A tyrosine, the only one in the RBD domain of human Regulator of G-protein signaling 12, lies beside an arginine in a helix at the site considered here. This domain was the target for an 81-residue minibinder, and each mutant was made from the best design so far, termed the working design. All structures and effects on binding were computed, and none was measured.

Target sequence: LFRLDLVPINRSVGLKAKPTKPVTEVLRPVVARYGLDLSGLLVRLSGEKEPLDLGAPISSLDGQRVVLEEK

Starting binder sequence: NFEEEEEEVREILDDMLGIVMKEEDYEIVLQDDRGNEIFMEKLDKNRVKVTIESEEKNERLARRIEEFFRERGIRVELILQ

Predicted complex (target, then binder):
Amino acid sequence: LFRLDLVPINRSVGLKAKPTKPVTEVLRPVVARYGLDLSGLLVRLSGEKEPLDLGAPISSLDGQRVVLEEK
Amino acid sequence: NFEEEEEEVREILDDMLGIVMKEEDYEIVLQDDRGNEIFMEKLDKNRVKVTIESEEKNERLARRIEEFFRERGIRVELILQ
């Protein structure tokens, strides 16, 4: 389970998904539901400036807060 | 705030449902500014588990959630904590 801050819509959600699924595959349907496109967003861990690896397994985010903001 | 904004609650529930029913193994949680949390998880094609976590049992929110799913023909297992 990890926390996702959707900055453009000022909303925060918690997500849990299949642990081996890549981050990008987990996030894409979620952001699309809110009318956002993942390709236009910077995805980073809270407190870090560098984008996280969207190819990493979603389990790498457990207990973390992920921030999505417009580029 | 879940308790004060009936139409916003409905929109939030619709978004959560759209996410959990589209993908298997998703569990989504929304939290308001008072720390009340709504958890939603798909149980099978026509059933959803919803848990409401709050400092006080929120029967009003529970009834809204049950009504929301009844209107859509989805069975809900509702838990107040």

The substitution G18W, in binder helix 1, left predicted binding about the same. It put a large aromatic ring where there had been no side chain, but neither the starting design nor the mutant could be placed reliably on the target.

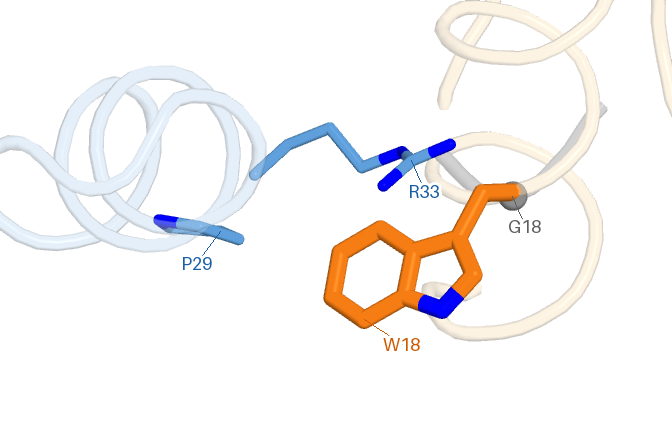
G18W near target P29 and R33, with the old residue in gray, the new side chain in orange and target residues in blue. Only one of the repeated predictions is pictured each time, with dashes for its possible hydrogen bonds; the discussion ignores those that don't recur across predictions.

D15M, Y26I and I28T together made no appreciable difference to predicted binding. They removed a charge from helix 1, trimmed a loop residue and made strand 1 more polar, yet the binding mode remained undefined.

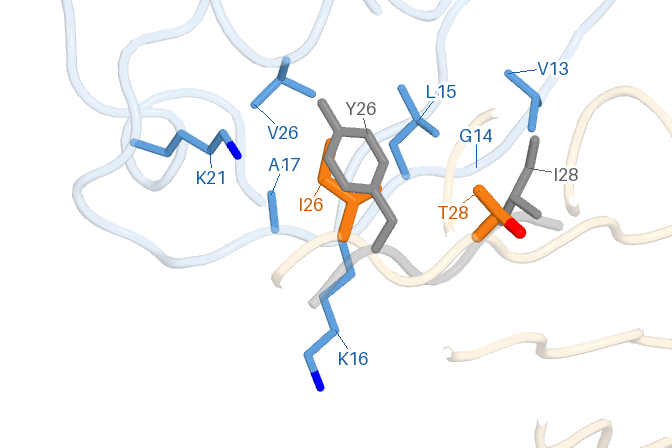
Y26I and I28T with target V13 to A17, K21 and V26.

The mutant carrying D14S, E27V and Q31R was computed to be neutral. Making helix 1 and strand 1 less negative produced no dependable interface, although the site is rich in lysine and arginine.

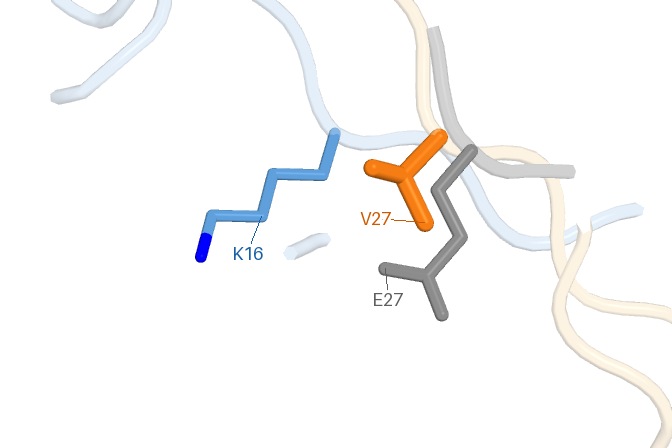
E27V beside target K16.

With the loop substitution E23N, the binder was less likely to bind, by the model. Its placement was uncertain with either residue, so contacts offered no explanation, and the starting design was retained.

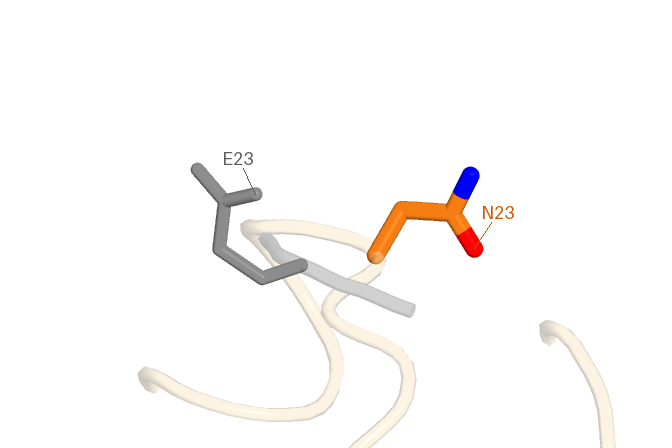
E23N with the earlier binder superimposed on the new pose and no target residue close enough to draw.

V29S, in strand 1, was predicted to bind far more tightly and became the working design. A well-defined complex appeared, in which binder S29 paired backbone to backbone with target G14 and also hydrogen-bonded to that glycine's backbone through its side chain. Glycine leaves a strand's backbone accessible, and a small hydroxyl probably exploited this in a way that valine could not.

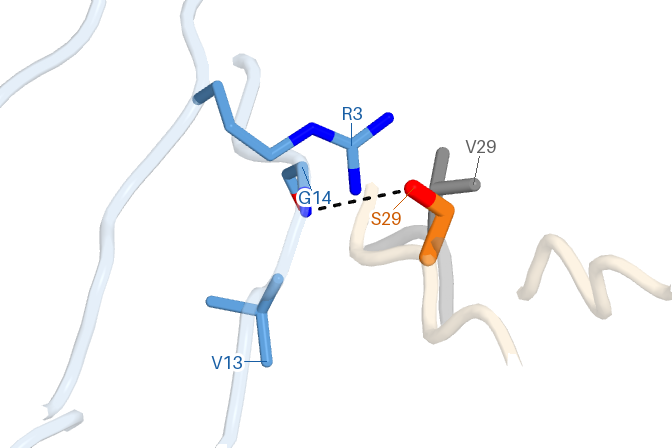
V29S with target R3, V13 and G14.

Predicted binding was far weaker with I12Y, D25E and S29V. Binder I12 had only grazed target R11, and D25 had grazed target K16 to K18, whereas S29 had held target G14. The mutant had no reliable placement, most plausibly because it lost the serine, although the other substitutions may have contributed.

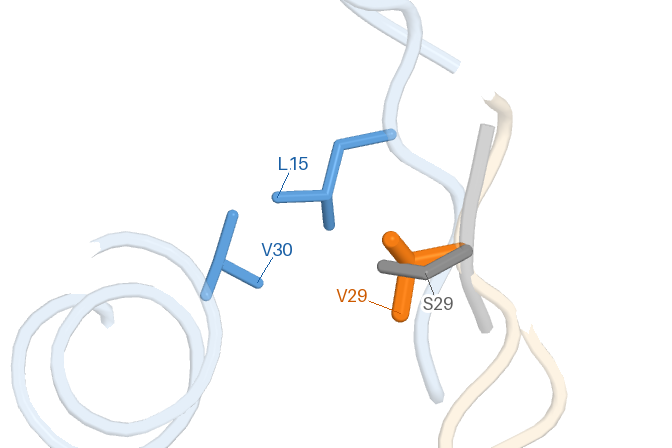
S29V near target L15 and V30, with the earlier binder superimposed on the new pose.

I28G, L30E and E67R left predicted binding essentially unchanged and were not kept. In strand 1, G28 gave up packing against target V13 and L15, while E30 stayed against target V13 and replaced packing on target R11 with a salt bridge. Position 67, in helix 2, made no lasting contact. Elsewhere, binder E11 gained a salt bridge to target R11, and those to target R33 and K21 were lost, so gains and losses may have cancelled.

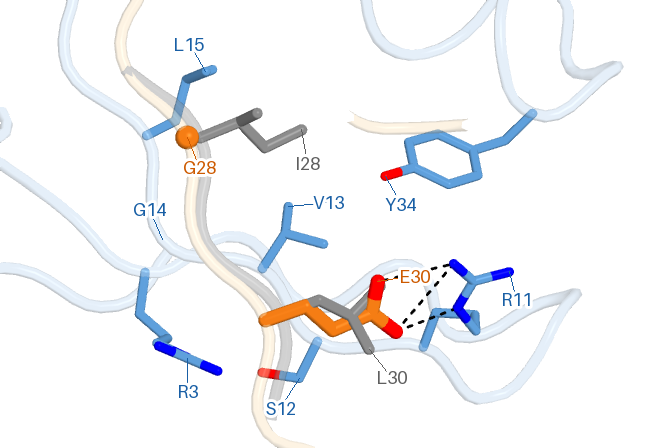
L30E and I28G with target R3, R11 to L15 and Y34.

The single mutant E27I was expected to be a weaker binder. Binder E27, in strand 1, had made a backbone hydrogen bond with target K16. Isoleucine kept it, added another with target G14 and packed against target V13 and L15, but the binder sat differently. The added contacts may therefore have belonged to a less favorable overall arrangement.

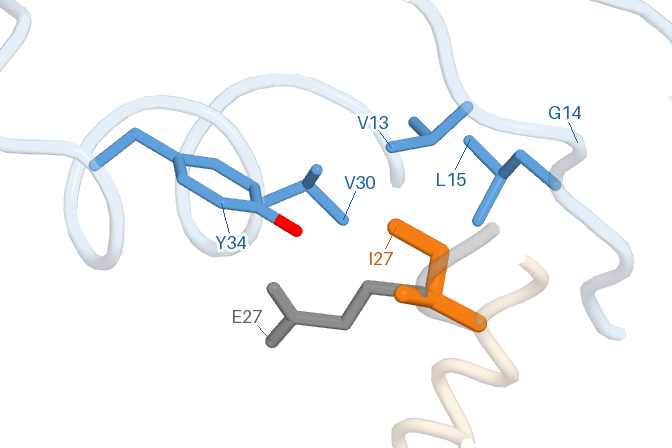
E27I with target V13 to L15, V30 and Y34, the earlier binder overlaid on the new pose.

Combining G18D, Y26V and I28T was computed to be highly unfavorable. Binder D18 formed a salt bridge with target R33, but D14 lost its own and turned to target R11, and helix 1 lost packing against target V30 and Y34. At position 26, valine gave up the tyrosine's close contacts with target L15, A17 and V26, while T28 kept target L15 but not V13. The new ion pairs apparently did not compensate for the lost nonpolar contact.

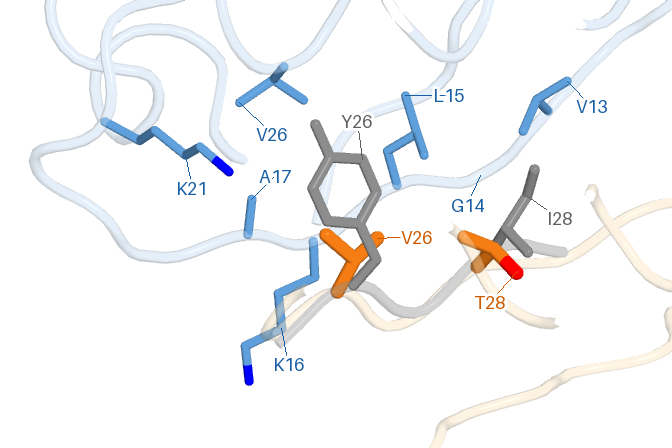
Y26V and I28T with target V13 to A17, K21 and V26.

The mutant with G18A, Y26I and E27V was expected to be a stronger binder and became the working design. Binder A18 rested against target R33, which glycine had scarcely reached, and V27 added packing against target K16 while keeping the backbone hydrogen bond. Alanine suits a helix and valine a strand, which may also have helped. These gains apparently outweighed looser contact at position 26 and the loss of the bonds from binder D14 to target R33, though no substitution was tested alone.

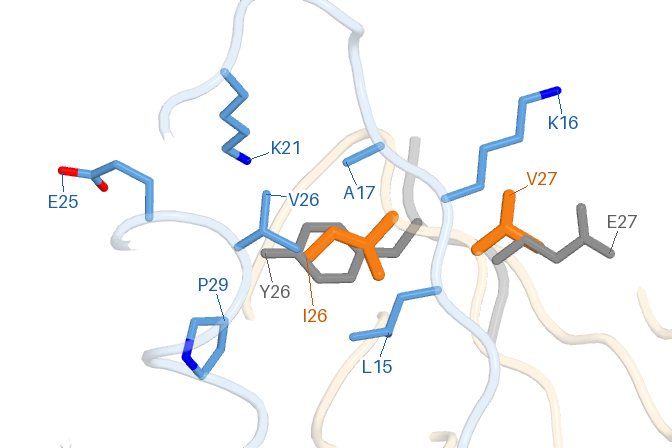
Y26I and E27V with target L15 to A17, K21, E25, V26 and P29.

I12K, I19F and I28N made the binder far less likely to bind, by the model. Binder I19 had lain against target V30 and R33, I28 against target V13 and L15, and I12 just within reach of target R11. No dependable complex remained. Extra bulk at 19, a polar amide at 28 and a positive charge near the arginine were all possible causes.

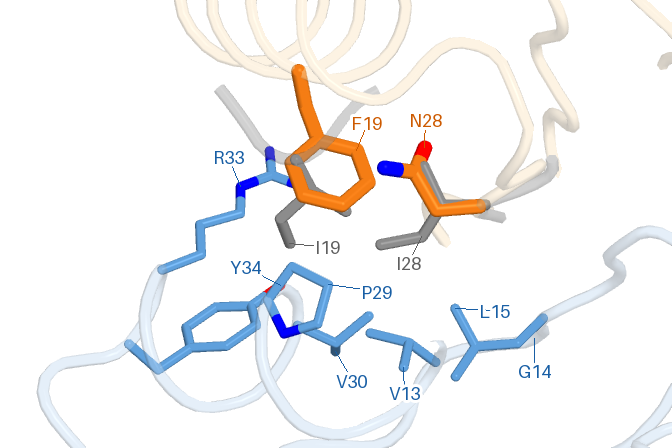
I19F and I28N with target V13 to L15, P29, V30, R33 and Y34.

With D15P, L30A and L80Q, predicted binding was far stronger, and all three entered the working design. In helix 1, P15 kept contact with target Y34 but gave up the aspartate's salt bridges to target R11 and R33. Binder A30 only brushed the target strand where leucine had packed against R11 and V13, and position 80, in strand 4, made no steady contact. Proline's nonpolar ring may suit the tyrosine, but the contacts alone did not explain so large a gain.

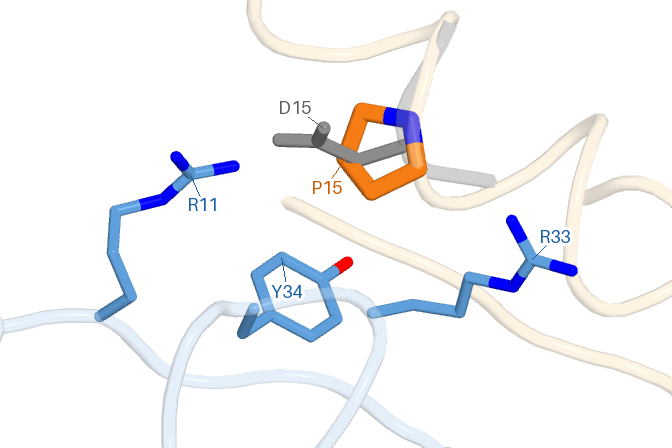
D15P with target R11, R33 and Y34.

The A18E, I19E and E37D mutant was predicted to bind far more weakly. Binder A18 and I19 had together covered target V30, R33 and Y34, and E37, in strand 2, had formed a salt bridge with target R3. The mutant could not be placed with confidence. Charges on the helix's packing face were probably costly, and the shorter aspartate may have fallen short of the arginine.

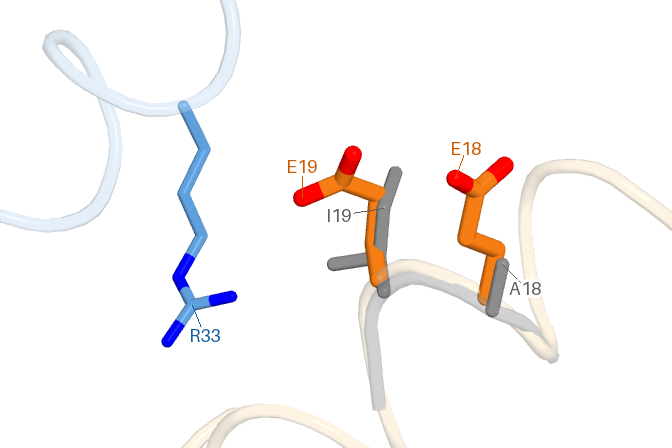
I19E and A18E near target R33, with the earlier binder overlaid on the new pose.

P15D, Q31P and K42P were together computed to be unfavorable. Binder D15 kept contact with target Y34 and regained a salt bridge to target R33, and D25 gained one to target K21. Position 31 remained marginal to the interface and position 42 outside it. Prolines there may have disturbed strands 1 and 2, an effect that could not be separated from the loss of P15.

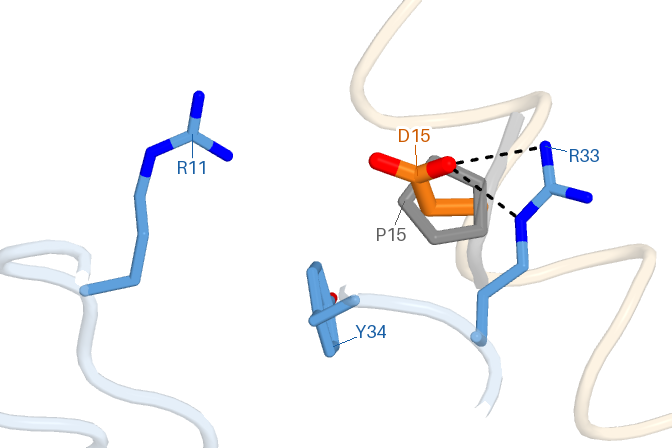
P15D with target R11, R33 and Y34.

D14S, E24P and I26L had little effect on predicted binding and were not adopted. Binder position 14 had no stable contact before or after, and P24 lost only a glancing one with target K21. Packing at position 26 moved from target L15 to A17, and binder D25 gained a salt bridge with target K18, suggesting an adaptable loop.

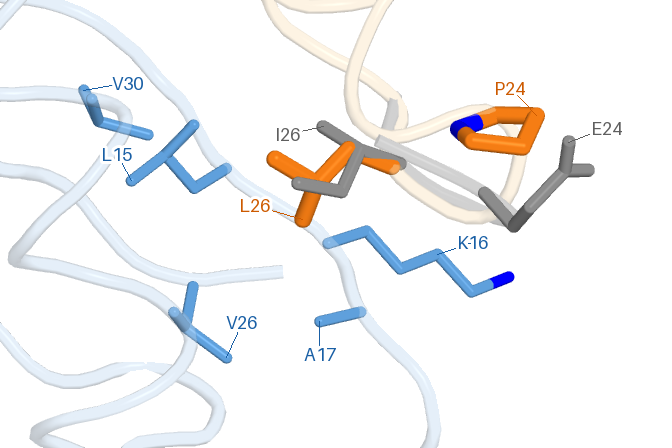
I26L and E24P with target L15 to A17, V26 and V30.

Predicted binding was slightly weaker with P15D, E23N and D44S. Binder D15 recovered salt bridges to target R11 and R33, N23 lay against target P29 as glutamate had, and position 44 made no steady contact. The result was consistent with a modest preference for proline at 15, although E23N had been unfavorable in the starting design and could also have been responsible.

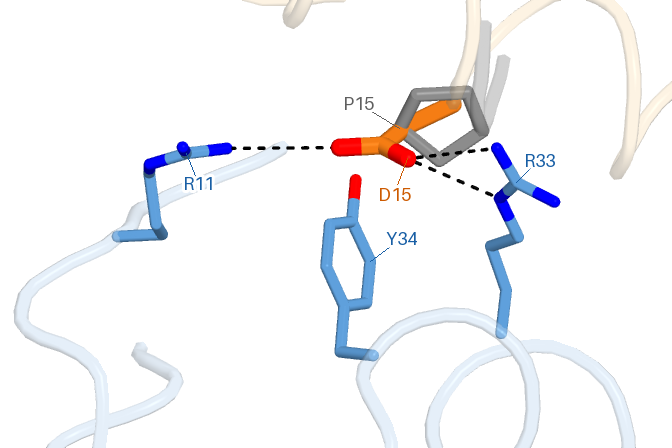
P15D beside target R11, R33 and Y34.

The best design overall carried D15P, G18A, Y26I, E27V, V29S, L30A and L80Q. It had a confidently modelled interface and was predicted to bind far more tightly than the starting design.

Final binder sequence: NFEEEEEEVREILDPMLAIVMKEEDIVISAQDDRGNEIFMEKLDKNRVKVTIESEEKNERLARRIEEFFRERGIRVELIQQ

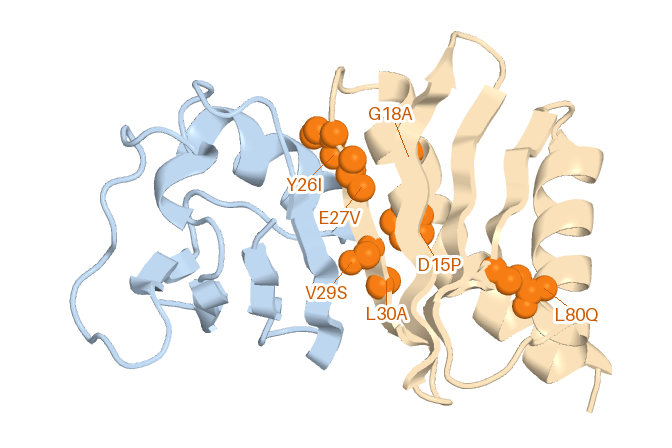
The final complex, with the target in pale blue, the binder in pale orange and side chains that differ from the start as orange spheres.

Against this target, the predictions favored a binder strand paired with the backbone of target G14 and K16. Serine at binder position 29 was the only substitution shown to be favorable on its own. Beside it, V27 paired with target K16 and I28 covered target V13 and L15, although glycine at 28 was tolerated in one combination. On binder helix 1, the predictions favored compact nonpolar residues, P15, A18 and I19, against target V30, R33 and Y34. At the margins, binder E37 paired with target R3, E23 met target P29, and either isoleucine or leucine served at position 26.

The predictions disfavored valine at binder position 29 and isoleucine at 27, as well as combinations that placed acids at 18 or 19, phenylalanine at 19, polar side chains at 28 or prolines in the strands. Extra salt bridges to target R11 and R33 did not reliably improve predicted binding, and appeared to matter less than backbone pairing and close nonpolar packing.